Researcher: How does a binder grip a site made largely of loops, where greasy side chains lie among polar and charged ones? The target is an isochorismatase-like domain-containing protein from Actinomycetes.

Target sequence: MSRTALLSMDHQVANLAHVPDGYLSAAGRALETARAAEIPVVHVVLRLRPGHVDVHPRNKIFGALPSGLFTEDDPNAAIHPDLAPRGDEIVVAKNRVSAFAGNNLQQILAAQDIDHLVLTGIATSGIVLSTALQAADLDYGVTVLSDACADPDPALHNTLLTQLLNRRGDVATTKEWAETLTPGA

Starting minibinder, 90 residues: MSEEKKEVKKALLELLKLVDEGKSEEFAKKFVEKFKDLAVKLVLEVMVDVFKDKGVVSSEEGRKKALRDLDEAAKGTPLQPLIAFFFMFY

Structure prediction before any mutation:
Amino acid sequence: MSRTALLSMDHQVANLAHVPDGYLSAAGRALETARAAEIPVVHVVLRLRPGHVDVHPRNKIFGALPSGLFTEDDPNAAIHPDLAPRGDEIVVAKNRVSAFAGNNLQQILAAQDIDHLVLTGIATSGIVLSTALQAADLDYGVTVLSDACADPDPALHNTLLTQLLNRRGDVATTKEWAETLTPGA
Amino acid sequence: MSEEKKEVKKALLELLKLVDEGKSEEFAKKFVEKFKDLAVKLVLEVMVDVFKDKGVVSSEEGRKKALRDLDEAAKGTPLQPLIAFFFMFY
Repeated sequence: MSRTALLSMDHQVANLAHVPDGYLSAAGRALETARAAEIPVVHVVLRLRPGHVDVHPRNKIFGALPSGLFTEDDPNAAIHPDLAPRGDEIVVAKNRVSAFAGNNLQQILAAQDIDHLVLTGIATSGIVLSTALQAADLDYGVTVLSDACADPDPALHNTLLTQLLNRRGDVATTKEWAETLTPGA
Repeated sequence: MSEEKKEVKKALLELLKLVDEGKSEEFAKKFVEKFKDLAVKLVLEVMVDVFKDKGVVSSEEGRKKALRDLDEAAKGTPLQPLIAFFFMFY
């Protein structure tokens, strides 16, 4: 008996500065679909410690960041209000690319008997890729919502969804995924 | 490319010479002064076009310092969120 959670990932103001037209609406529909089906939503955010003391300068991505970026008080790190947590939805901080990095996400999911993850977020080649690959290696079922993920490189986004991620899990639109949730199929 | 984008790109490339001269704080102040009143989407598109070439600044450390100085200079302006985005993805 499969139990599913939706991961809404890195939907922070800084990460949404340049997304395809309609992306916020698409990501919002994924959240509403999960909520209507009573599927747990977990919000995943990048959060680094003050002064980036938790980042080694050799890290190619995170070692280059200005030291105030993505700290607790950084307004650029806030979850976009259109995609904000509701009710008791859990927010998990990560400190690298994968949703599982530097936190207890796996314990949170295990405590709820979750064995299937539906992934949304920015970027497809970043947190979505890293999280999907790790989740598959942890024996989760994985579904990536193609319209609720985006990448600054649209060709890479398409290649990853059609040639890689579809071999680690399922790739579906939010509408296709929602259709799997209706009784009687 | 629009004529407006071409003008912004030319201005940005000229300013980037300051980074190779070790004057990244001056680069950042002039960037904000020239571009703070332009549409954020226009500035972002030009930055993406320019910085996709990793050789646009002669050293990786120079490039990183330029982006850090931009982040500081852009505080309180509409440009600041685009600097943060750029650090994450470029």

Modeller: It must cover the greasy parts without stranding polar groups. All structures and outcomes here are computed rather than measured, with each substitution judged by how a prediction rates the interface.

Researcher: Take D71W/F87W/Y90F. The binder's D71 touches target P66, F87 touches L65 and P66, and Y90 touches P152.

Modeller: The set is predicted to be tolerated, without gain, so the start remains our template, the best design so far. W71 adds target L69, W87 adds A64 and F90 keeps P152, but losses elsewhere may offset the additions.

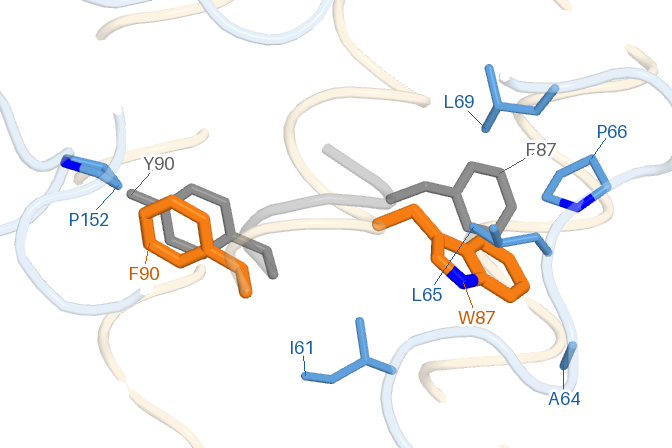
F87W/Y90F by target L65, P66 and P152, with old side chains gray, new ones orange and target residues blue. Throughout, dashed lines are the polar contacts of just the one model drawn; a bond that most other predictions lack is treated as absent in the text.

Researcher: What about Y90E, replacing that terminal ring against target P152?

Modeller: Predicted binding is weaker, and the variant has no reliable placement. A charged carboxylate probably covers proline less well than an aromatic ring does.

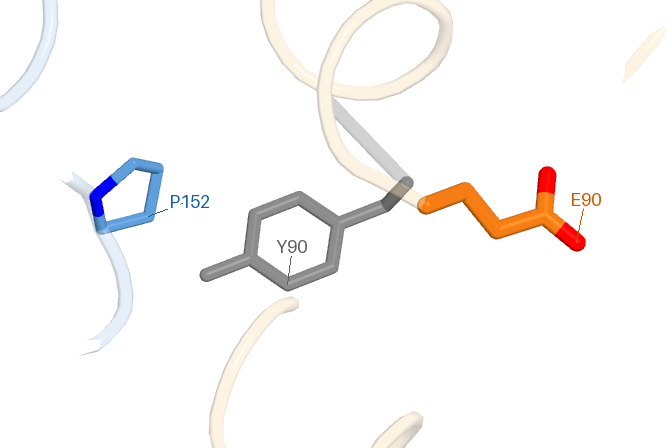
Y90E beside target P152.

Researcher: And D71Y alone, where helix 4 meets target P66?

Modeller: That is predicted to be advantageous and enters the template. Y71 lies against target P66 and L69 and hydrogen-bonds to N76. Its ring and hydroxyl seem suited to this partly greasy, partly polar patch.

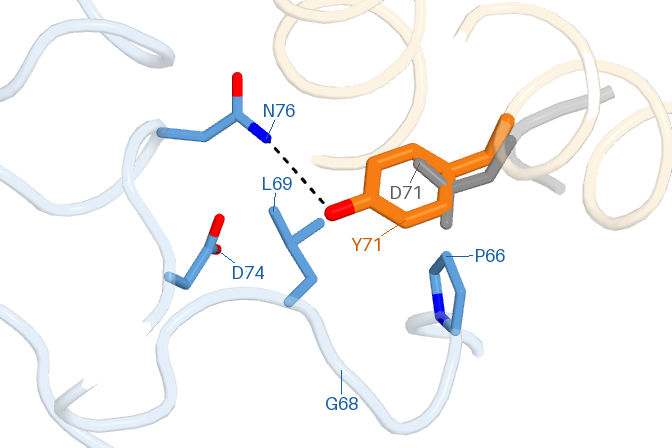
D71Y with target P66, L69 and N76.

Researcher: In helix 5, A84 touches target L69, F87 touches P66, and F85 spans A14, N15, A17, H18 and P152. What does A84Y/F85H/F87Y do?

Modeller: It is predicted to be severely damaging, leaving no dependable bound arrangement. Crowding at 84 or added polarity at 85 and 87 could be responsible, but this step cannot separate them.

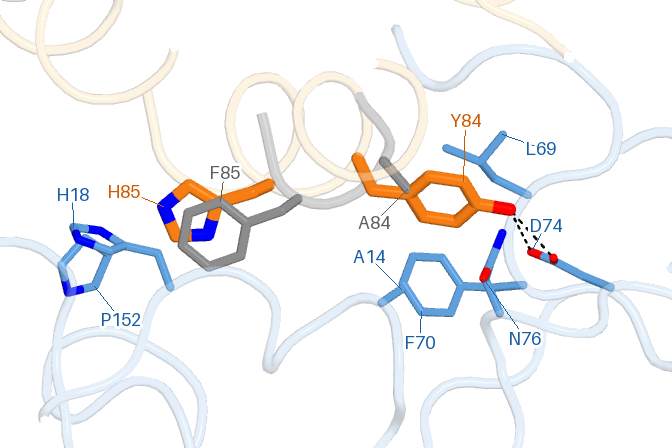
A84Y/F85H near target A14, H18, L69 and P152.

Researcher: Consider K41F/Q80T/M88A. K41 rests on target H18, Q80 grazes N76, and M88 sits among L46, L65 and F70.

Modeller: This variant is predicted to bind far worse, and its position is uncertain. Removing methionine from a hydrophobic cluster is a plausible cause, though the other substitutions may contribute.

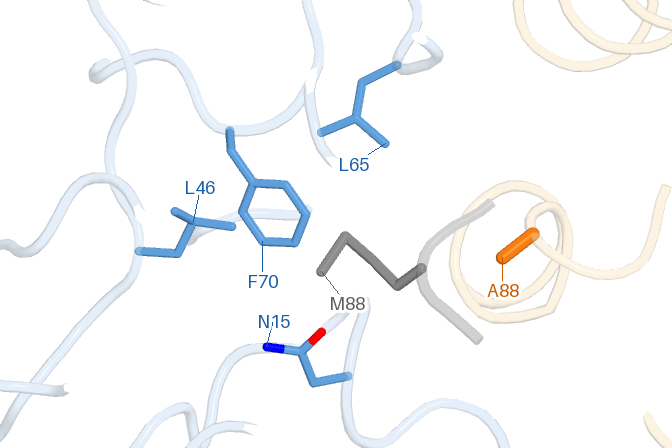
M88A, overlaid on the template's pose, with target N15, L46, L65 and F70.

Researcher: How about F89T? That helix 5 phenylalanine contacts target N15, A123 and P152.

Modeller: It is expected to hurt. Threonine retains only P152, apparently lacking the reach to bridge the patch.

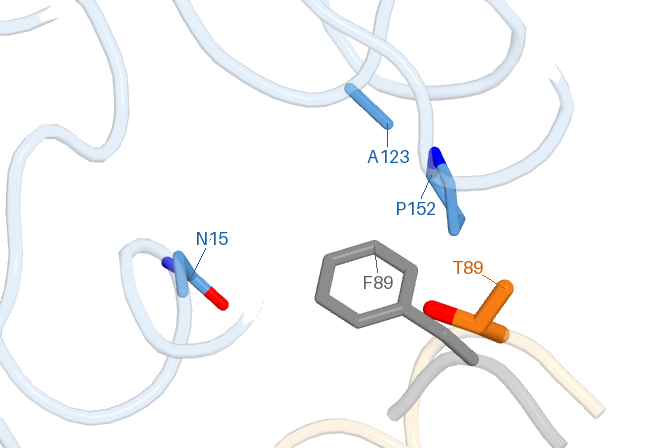
F89T with target N15, A123 and P152.

Researcher: Q80N shortens the glutamine that grazes target N76. What happens?

Modeller: Predicted binding is stronger, and N80 joins the template. It hydrogen-bonds to N76, suggesting that the shorter side chain positions its amide better.

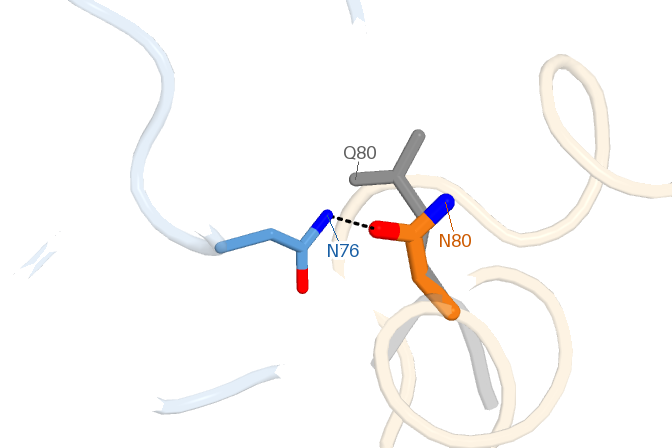
Q80N beside target N76.

Researcher: And R68Y, where the helix 4 arginine only brushes target P66?

Modeller: Predicted binding is essentially unchanged, so arginine stays. Tyrosine leans on P66 and hydrogen-bonds to the target's A64 backbone, contacts that bring no evident benefit.

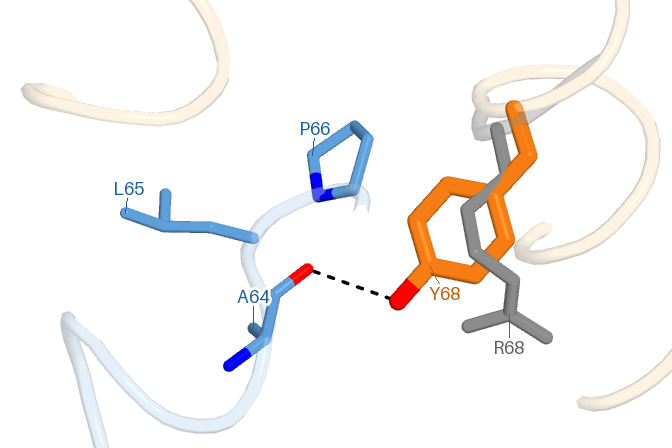
R68Y with target A64, L65 and P66.

Researcher: A84S adds a hydroxyl to the alanine against target L69. How does it fare?

Modeller: It is predicted to diminish binding. Serine still touches L69, but binder Y71 loses its hydrogen bond to target N76. A polar group may be poorly accommodated beside the leucine.

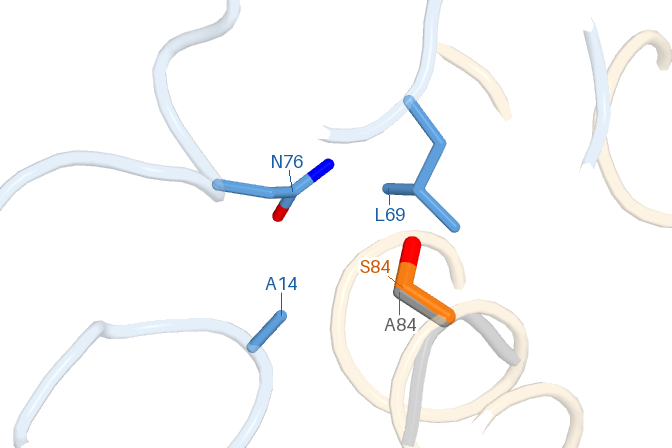
A84S near target A14, L69 and N76.

Researcher: What of L44G, removing the helix 3 side chain that rests on target H18?

Modeller: It is expected to help and is carried forward. Glycine hardly reaches H18, but binder E45 and L82 now do, while K41 leaves H18 for a salt bridge with target D21. Removing bulk may let the neighbours settle, outweighing the loss of Y71's bond to N76 and F85's contact with A14.

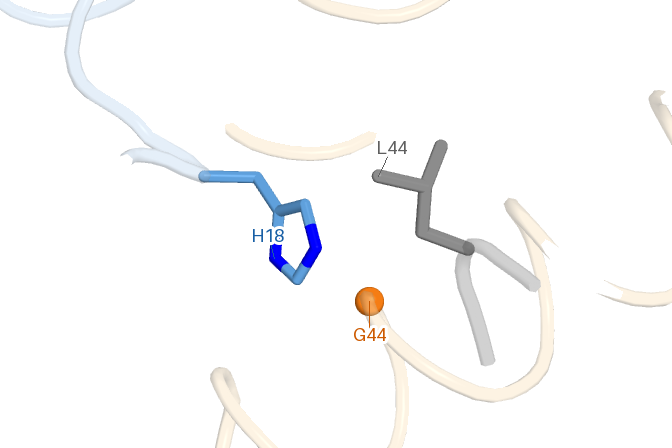
L44G beside target H18.

Researcher: Then E45D/A66F/F87L? Binder E45 touches target H18, A66 has no consistent partner, and F87 touches target P66.

Modeller: Together they are predicted to boost binding, and all enter the template. D45 hydrogen-bonds to H18, including a backbone bond, L87 keeps P66, and F66 still lacks a steady partner. Binder E60 also pairs with target K60, and R68 settles on P66. The polar bonds could explain the gain, but no substitution is isolated.

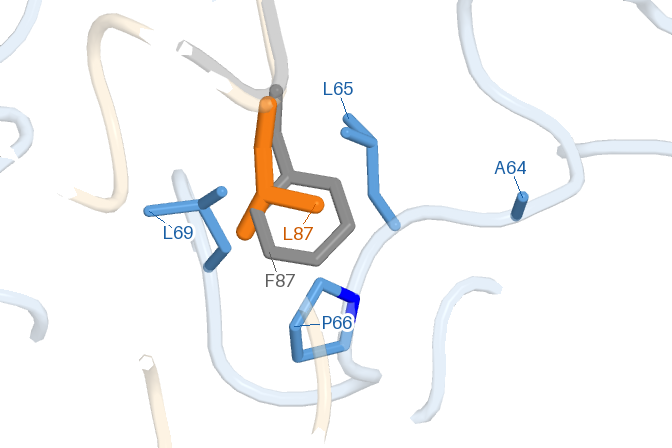
F87L with target A64, L65, P66 and L69.

Researcher: Take K41E/F85L/F89V. K41 pairs with target D21. Both phenylalanines touch N15 and P152, with F85 also on H18 and F89 on A123.

Modeller: The combination is predicted to be damaging. E41 puts a negative charge near D21, L85 loses N15, and V89 keeps only P152, which binder Y90 no longer touches. Repulsion and reduced coverage may both matter.

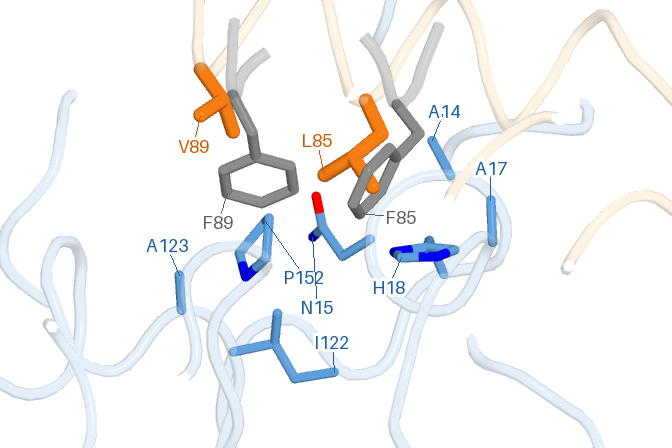
F85L/F89V with target N15, H18, A123 and P152.

Researcher: What about F85Y, at that same ring against target N15, H18 and P152?

Modeller: It is predicted to be tolerated, and the template keeps phenylalanine. Tyrosine gains a hydrogen bond to the H18 backbone but gives up P152, perhaps an even trade.

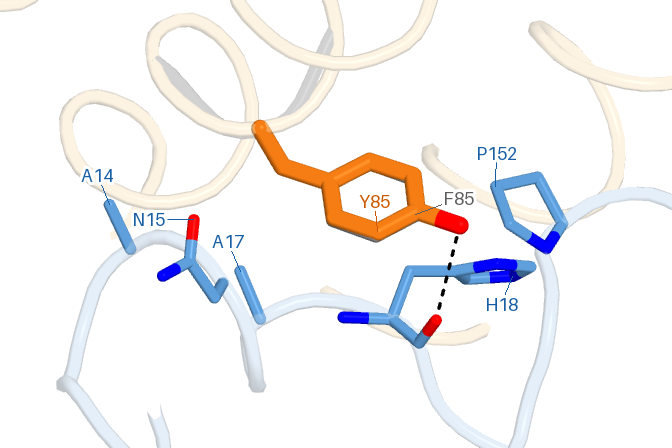
F85Y near target N15, H18 and P152.

Researcher: G44H puts a side chain where glycine scarcely meets target H18. With what effect?

Modeller: The variant is predicted to bind worse. H44 contacts and hydrogen-bonds to H18, but D45's bonds to that histidine disappear, as does K41's salt bridge. Bulk here seems to displace more useful interactions.

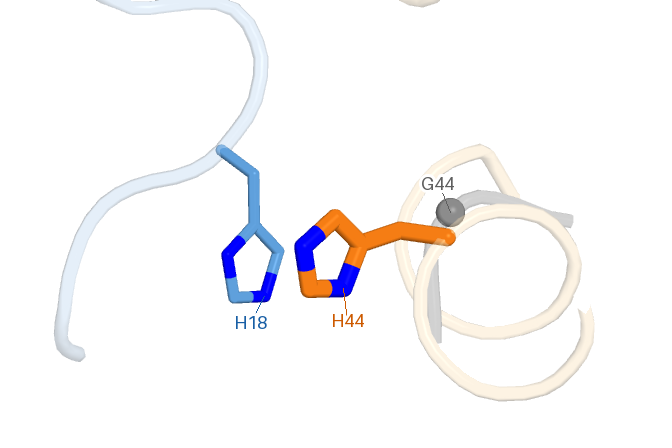
G44H beside target H18.

Researcher: And A84H, at the alanine touching target L69?

Modeller: This step is expected to hurt. Histidine reaches target A14, L69 and F70 and hydrogen-bonds to N76, yet binder Y71 loses P66 and E60 loses its salt bridge. The larger residue may shift helix 4 out of place.

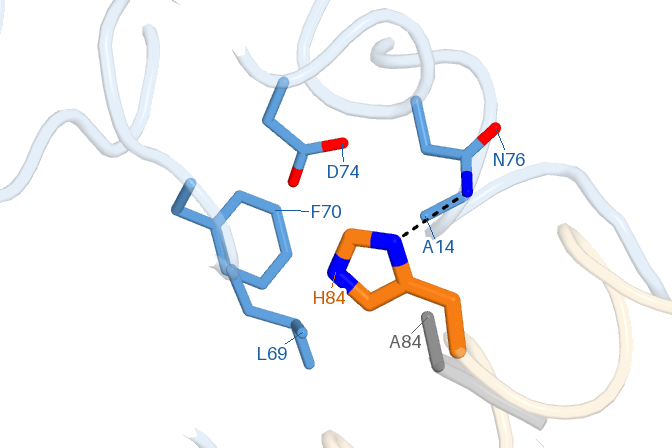
A84H with target A14, L69, F70 and N76.

Researcher: How does L87W/M88F/Y90T fare? L87 meets target P66, M88 meets L46, L65 and F70, and Y90 meets P152.

Modeller: Predicted binding is weaker. W87 adds target L65 and a bond to the A64 backbone, and F88 adds I61 and F62. However, T90 has no stable contact, and binder E60 and R68 lose their partners. Those losses may outweigh the added packing, though no single substitution can be blamed.

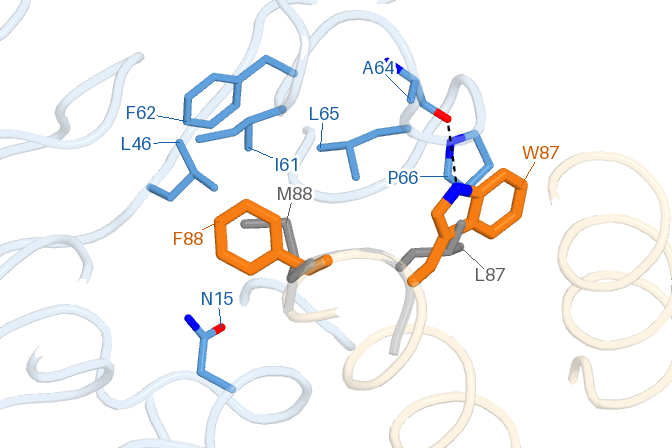
L87W/M88F near target L46, I61, F62, A64, L65 and P66.

Researcher: K41R changes the positive residue paired with target D21. Does that matter?

Modeller: It is predicted to be neutral, so lysine stays. Arginine keeps the salt bridge and adds a hydrogen bond to the target's V19 backbone. Either positive group appears adequate.

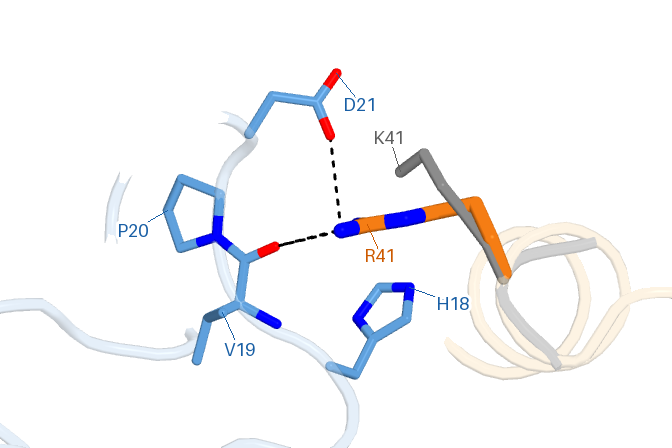
K41R with target V19 and D21.

Researcher: And E60Y, replacing the helix 4 glutamate paired with target K60?

Modeller: Predicted binding is about the same, and glutamate stays. Tyrosine lies along K60 and hydrogen-bonds to its backbone, while binder K41 loses its salt bridge to D21. The gains and losses may cancel.

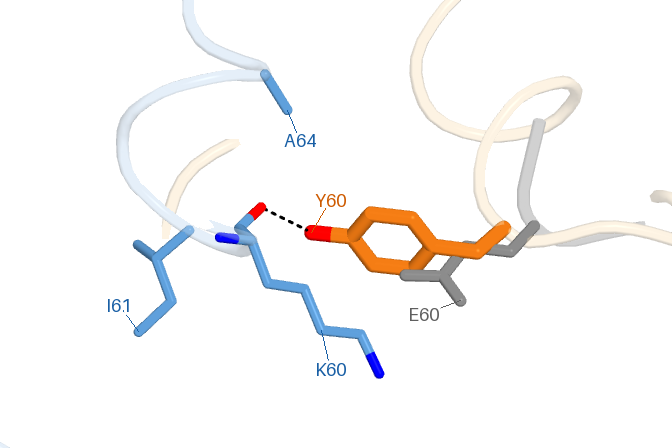
E60Y with target K60, I61 and A64.

Researcher: Which design ranks highest overall?

Modeller: The template carrying L44G/E45D/A66F/D71Y/Q80N/F87L, which is predicted to bind far better than the start and has a confidently modelled interface.

Its sequence: MSEEKKEVKKALLELLKLVDEGKSEEFAKKFVEKFKDLAVKLVGDVMVDVFKDKGVVSSEEGRKKFLRDLYEAAKGTPLNPLIAFFLMFY

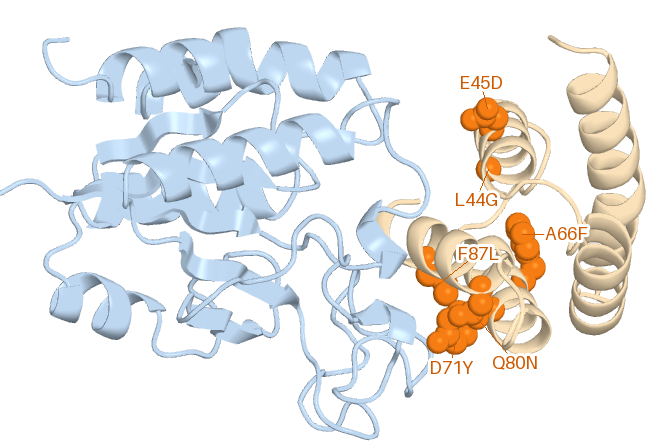
The final complex, with the target pale blue, the binder pale orange and side chains that differ from the start as orange spheres.

Researcher: What does this target want from a binder?

Modeller: The predictions favor a hydrophobic face along helix 5 and the tail: M88 against target L46, L65 and F70, and aromatic rings at 85, 89 and 90 around P152. Leucine serves at 87 against P66, although it arrives with D45 and F66, so their separate worth is unknown.

Around that face, they favor tyrosine at 71 over target P66 and L69, asparagine at 80 for N76, and glycine at 44, which seems to leave room for D45 to bond with H18. A positive residue at 41 complements target D21, while binder positions 60 and 68 also accept tyrosine.

They argue against bulk at 44, polar or larger replacements for A84, a small residue at 89 and an acid at 90. Extra contacts appear to be of little use when they cost neighbouring residues their own.